Designing a minibinder against a transcriptional repressor

The binder covers a surface of the transcriptional repressor made of helices and adjoining loops, mostly near the N-terminus of the sequence shown. Leucines, an alanine, an isoleucine and a proline give this surface a nonpolar patch, and lysines and arginine add positive charge.

The target sequence, which may be one domain of the protein, is: MDEKLYLKKLALREIKPTAIRLLILKTMMQHKEAFSLLDLENDLDTVDKSTIYRTITLFLTHHLIHAIDDGSGSLKYAVCSNDCNCEVDDLHTHFYCEKCHRTFCLKSIHIPMVTLPQGFTVNSVNYVLKGLCADCAGRHSLK

The starting design, a 75-residue minibinder, is: RTIHKDEEIELIYEEGNSGYPSDRTPSHLFVIRRSSGEVYRMFIDKELGLDPNDPDDQKVILAHARLFLRVVDEN

Folding the sequences together gives this model.
């Protein structure tokens, strides 16, 4: 049942599987937090950088991953859930830790809904909290 | 057609249908794990420019197929 997870995820997003696409998806899913392009380049030192970039673009276009601007100066990415189309209604809260620089996907935490003036429409929301994660806050108190 | 067969793996190349590129089946490979008979459809990125009739390119295609099976198994 679980043996074809990466193939199933590609198929759900209508992405034709190649060996490199599977490898990149596997690598992305090994990250528990959001990851950057540099993180992937370091993880995939045997894969050409332009191939990694084109694959990120493909995965973004097909809603397999989504981009996160956490204010750190570079974009991060995370793999979408099977039910997520990365539309406004599917958005969740992200948290940037200012000490360890990890970006967490807090999928159970709702983004505040706002009422806009008549005629306005919303295409995207970037809702990021900044502070210390539990590890970094507790680490200070324990030392 | 078979482009590689050994004790572990068999690769069968399936040439895509002619016609408009956006509306036709692309060329691909069937990757067969000999021990189990499992068959997977694997695509090759056209940007690699690999010729399935070229023996050197067949070695590259085989390397991709072995990687493909390894990642499938790591699920």
């Amino acid at each position: 049942m679980d043996e074809k997870l990466y193939l199933k995820k590609l198929a759900l997003r209508e992405i034709k599987p190649t060996a490199i696409r599977l490898l990149i998806l596997k690598t992305m899913m090994q990250h528990k937090e959001a990851f950057s392009l540099l993180d992937l380049e370091n993880d995939l030192d045997t894969v050409d950088k332009s191939t990694i970039y084109r694959t990120i673009t493909l995965f973004l276009t097909h809603h397999l991953i989504h981009a996160i601007d956490d204010g750190s100066g570079s974009l991060k990415y995370a793999v979408c859930s099977n039910d997520c189309n990365c539309e406004v209604d599917d958005l969740h809260t992200h948290f940037y830790c200012e000490k360890c620089h990890r970006t967490f996907c807090l999928k159970s935490i709702h983004i505040p809904m706002v009422t806009l003036p008549q005629g306005f429409t919303v295409n995207s929301v970037n809702y990021v909290l900044k502070g210390l994660c539990a590890d970094c806050a507790g680490r200070h108190s324990l030392k | 057609r078979t482009i590689h067969k050994d004790e572990e793996i068999e690769l069968i190349y399936e040439e895509g249908n002619s016609g408009y590129p956006s509306d036709r089946t692309p060329s691909h490979l069937f990757v067969i794990r000999r021990s189990s008979g499992e068959v997977y459809r694997m695509f090759i990125d056209k940007e690699l420019g690999l010729d399935p009739n070229d023996p050197d390119d067949q070695k590259v295609i085989l390397a991709h197929a072995r990687l493909f099976l390894r990642v499938v198994d790591e699920n």

All structures and effects on binding described here come from computer prediction, not from experiment. Each candidate is made from the current lead, the best design so far, and compared with it. The starting design is the first lead, and substitutions always refer to the binder.

1. V72R replaces a valine in the binder's helix that rests against the target's L7. The modelled interaction gets much weaker, and the substitution is dropped. The candidate cannot be placed on the target with confidence, so its contacts are unknown. A long, charged arginine is probably a poor partner for the leucine.

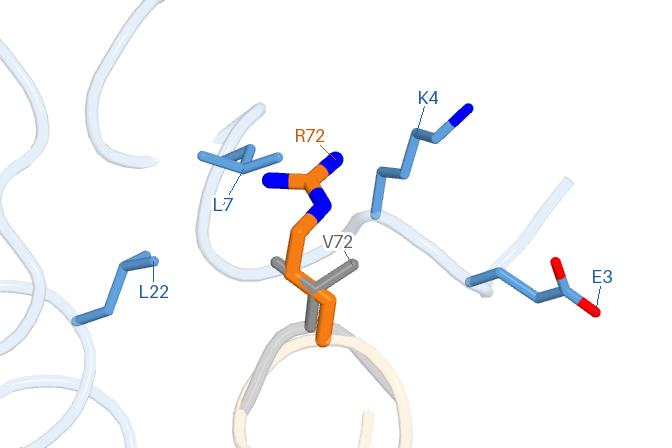
V72R is overlaid on the earlier design's pose near target E3, K4, L7 and L22, with the old side chain gray, the new one orange and target residues blue. These views use one predicted model apiece and draw its polar contacts as dashes; the description keeps to bonds found in a majority of the models.

2. E74D and N75H alter the binder's last two residues. E74 forms a salt bridge with the target's K26, while N75 only grazes target residues D2 through Y6. The pair is predicted to impair binding severely, and no reliable pose emerges. The shorter aspartate may fail to reach the lysine, or the histidine ring may fit badly, but the two effects cannot be separated.

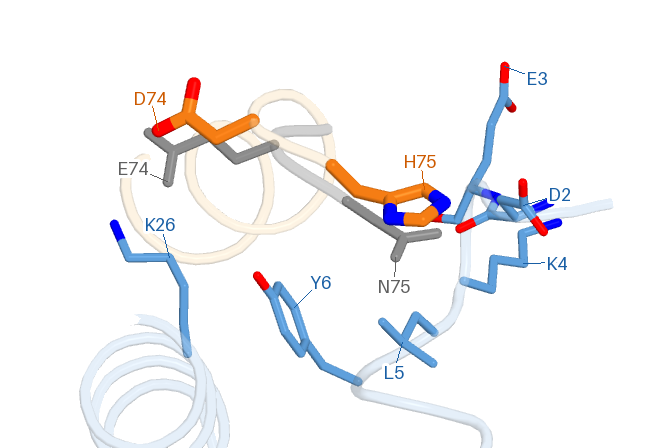
E74D and N75H are overlaid on the earlier pose beside target D2 through Y6 and K26.

3. N75K changes only the terminal asparagine, with its faint contact to the target's D2 through Y6. It is expected to hurt, though less than the preceding pair. The binder's position becomes uncertain. Repulsion from the target's K4 is conceivable, but that stretch also holds acidic residues, so the contacts offer no clear explanation.

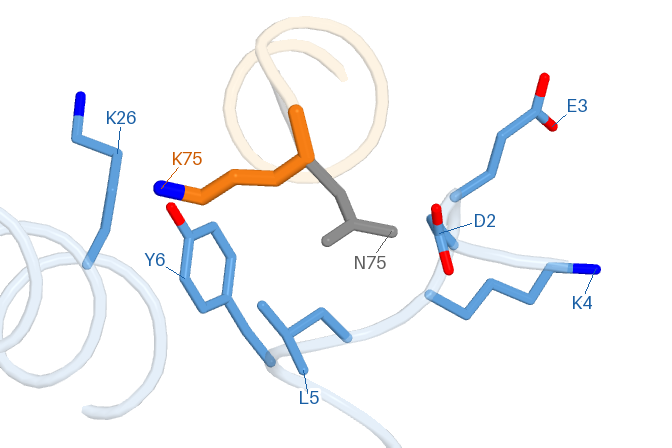
N75K is overlaid on the earlier pose beside target D2 through Y6 and K26.

4. F43A and L67Q change a strand and the helix together. The binder's F43 lies against target K16 and P17 and makes a backbone-to-backbone hydrogen bond with the proline, while its L67 touches target A19 and L23. This candidate is predicted to be very harmful and yields no dependable complex. Removing a ring and making a leucine polar both reduce nonpolar surface, and either could account for the loss.

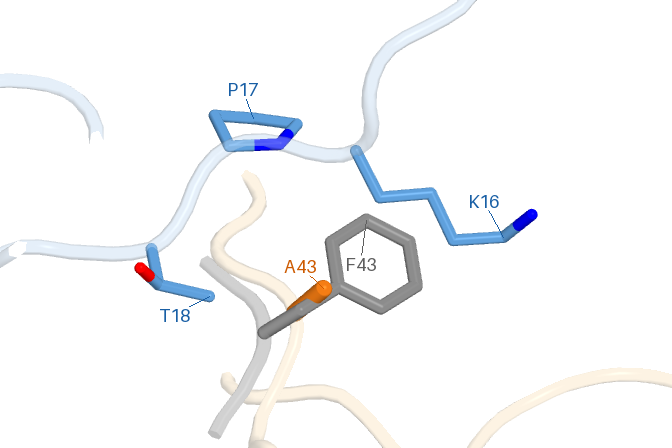
F43A is overlaid on the earlier pose with target K16, P17 and T18.

5. F68L exchanges a helix phenylalanine that nestles among the target's L7, P17, T18, A19 and L22. The modelled interaction becomes far weaker, with no settled binding arrangement. Since leucine is also hydrophobic, the site seems to need the size or flat shape of the ring as well.

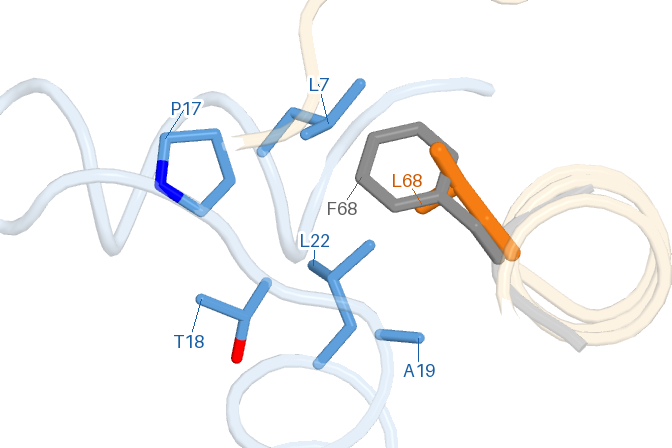
F68L is overlaid on the earlier pose among target L7, P17, T18, A19 and L22.

6. D45T and V72Y replace a strand aspartate that brushes the target's T18 and the valine that meets the target's L7. Together they are expected to hurt badly. No trustworthy contacts can be assigned. Tyrosine may be too bulky for the valine's place, and losing a negative charge near a basic surface may also matter.

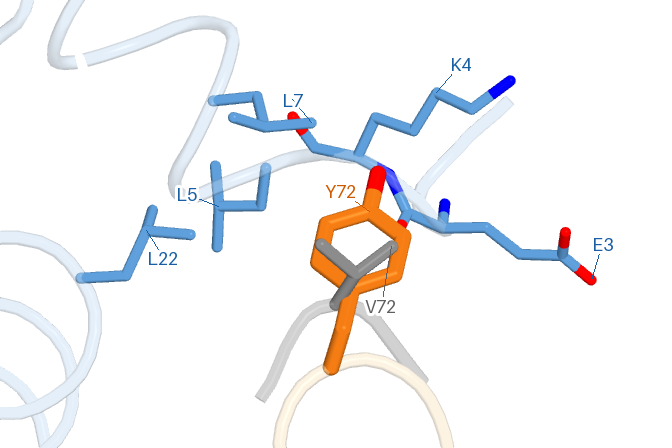
V72Y is overlaid on the earlier pose near target E3, K4, L5, L7 and L22.

7. E47D shortens a loop glutamate that lies against the target's R54 and forms a salt bridge with it. The substitution is predicted to be harmless but brings no clear gain, so the lead stays. The aspartate has no lasting target contact, while the binder's E74 now also packs against target K26. The bridge to the arginine appears dispensable, unless that added packing compensates for it.

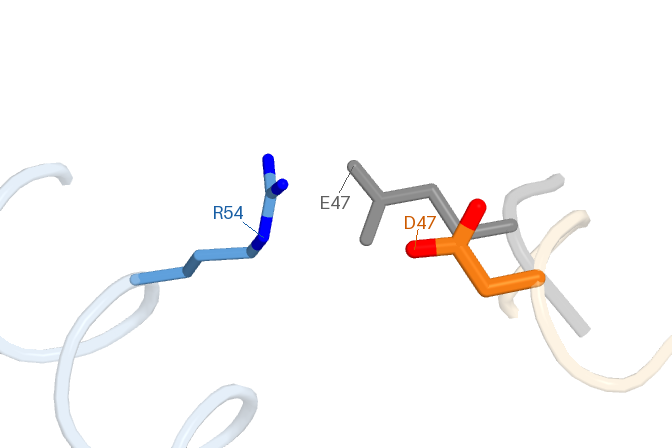
E47D is shown with the target's R54.

8. R41K and E74K put lysine in place of a strand arginine that scarcely reaches target P17 and the glutamate that pairs with target K26. Predicted binding is greatly impaired, and the candidate finds no convincing pose. The charge reversal is the likelier cause, since it would set one lysine against another, although R41K cannot be excluded.

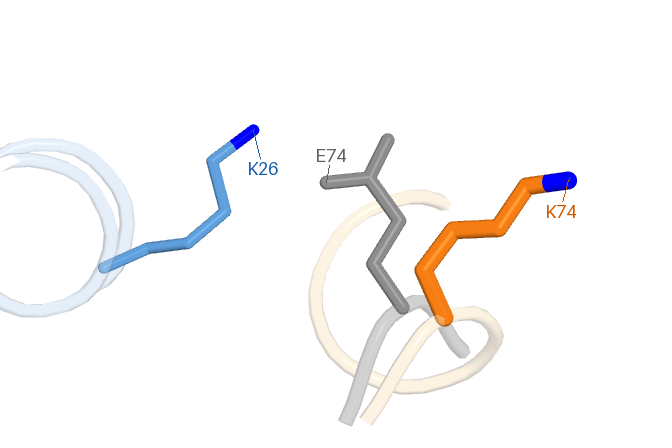
E74K is overlaid on the earlier pose beside the target's K26.

9. F43Y and L67F enlarge two binder residues, the first touching target K16 and P17 and the second target A19 and L23. The combination is predicted to be strongly harmful. Its placement is too uncertain to define new contacts. The added hydroxyl or the new ring may crowd a snug interface, but neither is tested alone.

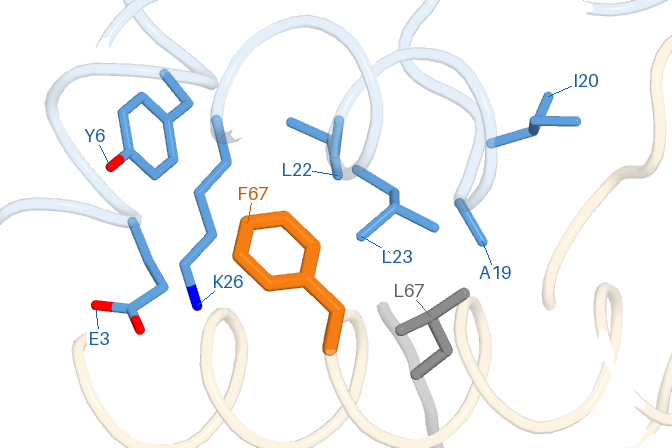
L67F is shown with target residues including A19, I20, L22 and L23.

10. E38H replaces a strand glutamate in marginal contact with the target's K4. The modelled interaction weakens sharply, leaving no reliable pose. Opposite charges attract without close packing, so the glutamate may supply a pull on the lysine that a mostly neutral histidine cannot.

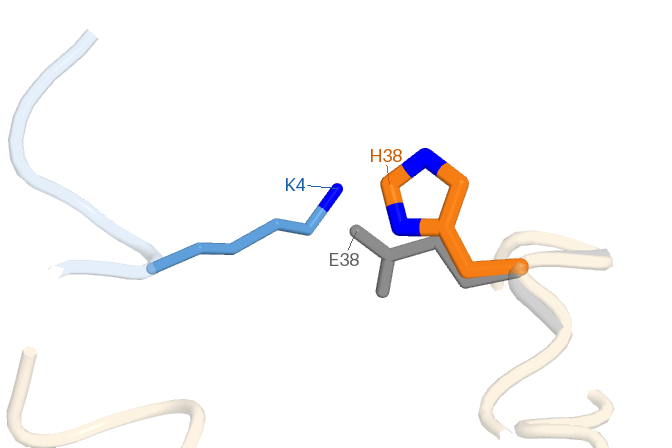
E38H is overlaid on the earlier pose beside the target's K4.

11. D45N turns the aspartate that brushes target T18 into its amide. This is expected to hurt greatly, and the binder cannot be positioned with confidence. Asparagine has nearly the same size and shape, which suggests that the negative charge is what matters here. The same loss may have contributed in candidate 6.

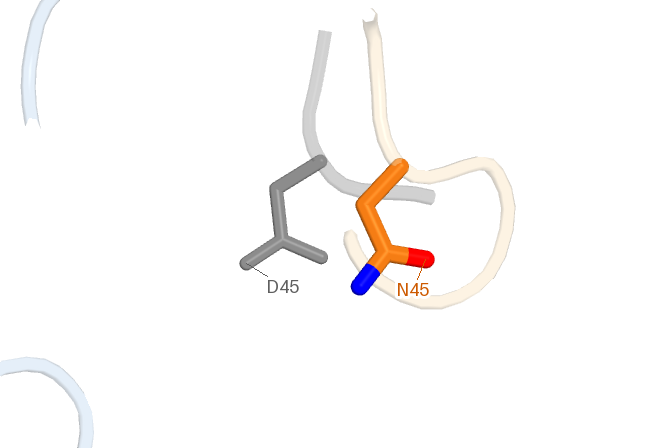
D45N is overlaid on the earlier pose, with no target residue close enough to draw.

12. F68E and V72I change the ring that sits among target L7, P17, T18, A19 and L22, and the valine that also touches L7. The pair is predicted to impair binding heavily and gives no well-defined complex. Burying a carboxylate in a nonpolar site is probably costly, in keeping with the sensitivity seen for F68L. The share due to V72I is unknown.

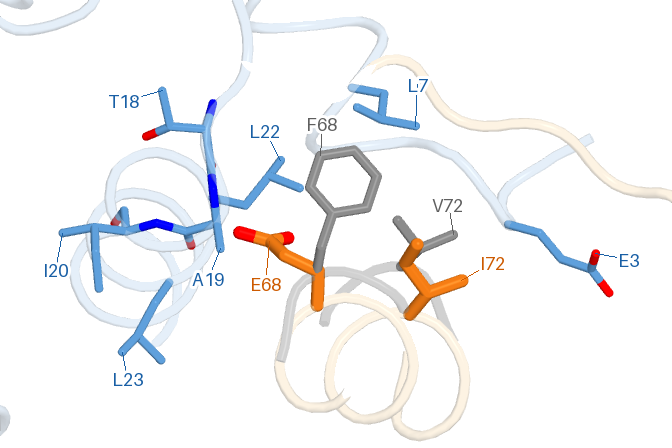
F68E and V72I are overlaid on the earlier pose near target residues including L7, T18, A19 and L22.

13. V71I adds one carbon to a helix valine that contacts the target's Y6, L22, L23 and K26. The modelled interaction gets stronger, and this candidate becomes the current lead. Isoleucine keeps the same partners, and the binder's E74 gains packing against target K26. The larger side chain probably fills the space more fully while preserving valine's branched, nonpolar character.

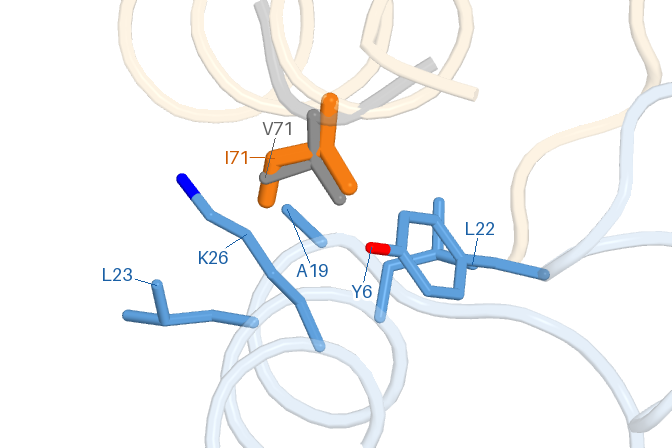
V71I is shown among target Y6, A19, L22, L23 and K26.

14. S27A and D56E alter a strand serine and a helix aspartate, neither in regular contact with the target. The pair is predicted to be helpful, and both join V71I in the lead. The new residues also lack lasting target contacts, so the interface does not explain the gain. Glutamate generally suits a helix better than aspartate and might steady the fold, but either substitution could be responsible.

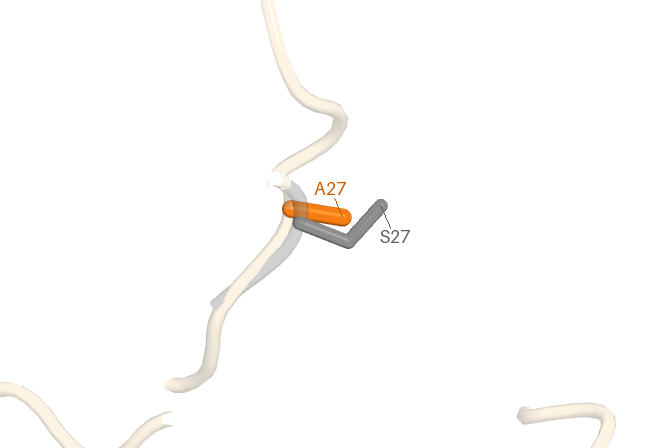
S27A is shown, with no target residue near enough to draw.

15. Q58R replaces a helix glutamine that has no persistent partner on the target. Predicted binding is essentially unchanged, and the substitution is not carried forward. Arginine finds no partner there either, which may be why its positive charge is tolerated.

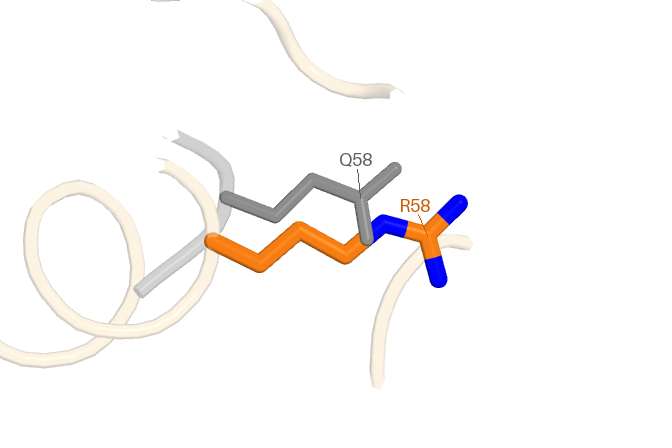
Q58R is shown, with no target residue within drawing range.

16. V39T gives a strand valine, which makes no sustained target contact, a hydroxyl in place of a methyl group. It is predicted to improve binding and is kept. The threonine does not engage the target itself, but the binder's Y20 now lies against target E14, I15 and K16, while the binder's H64 loses contact with target A19. The effect seems indirect, perhaps a shift that brings the tyrosine's loop onto the target.

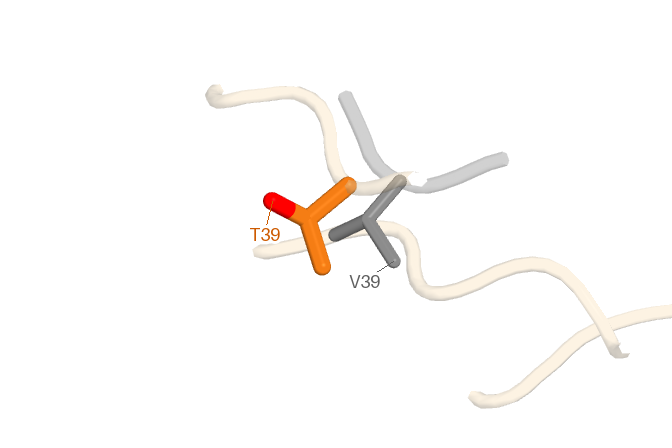
V39T is shown, with no target residue close enough to include.

Candidate 16 is the best design overall. It carries S27A, V39T, D56E and V71I, its interface is predicted with confidence, and its modelled interaction is much stronger than that of the starting design.

Its sequence is: RTIHKDEEIELIYEEGNSGYPSDRTPAHLFVIRRSSGETYRMFIDKELGLDPNDPEDQKVILAHARLFLRIVDEN

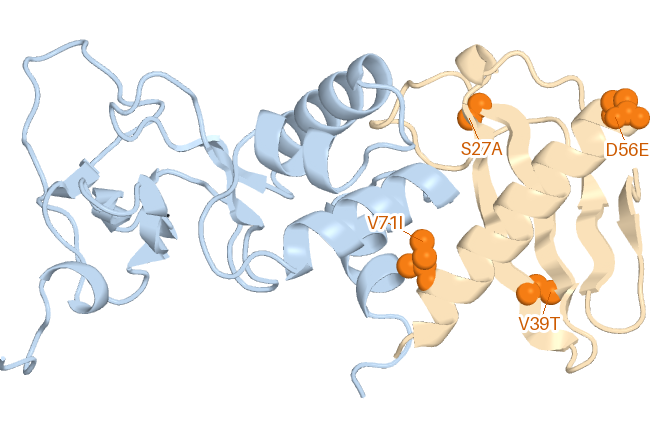
The whole final complex shows the target in pale blue and the binder in pale orange, with side chains that differ from the start as orange spheres.

For this target, the predictions favor a closely fitted hydrophobic center. The binder's helix supplies phenylalanine at 68 for the site around target L7, P17, A19 and L22, isoleucine at 71 for target Y6, L22 and L23, and a small nonpolar valine at 72 beside target L7. The binder's F43, hydrogen-bonded through its backbone to target P17, and L67, against target A19, are best retained, although they are only tested together.

Around this center, the predictions favor acidic side chains facing the target's basic ones. In the final model, binder E38, D45 and E74 form salt bridges with target K4, R21 and K26, respectively. Single substitutions support the first two, whereas the bridge from binder E47 to target R54 appears less important. The binder's loop residues Y20, S22, D23 and T25 extend the interface over target E14 to P17, R21 and H62, and modest substitutions away from the interface can also be expected to help. The changes to avoid, by these predictions, are shrinking or charging position 68, placing bulky residues at 72, neutralizing 38 or 45, and adding positive charge near the binder's C-terminus.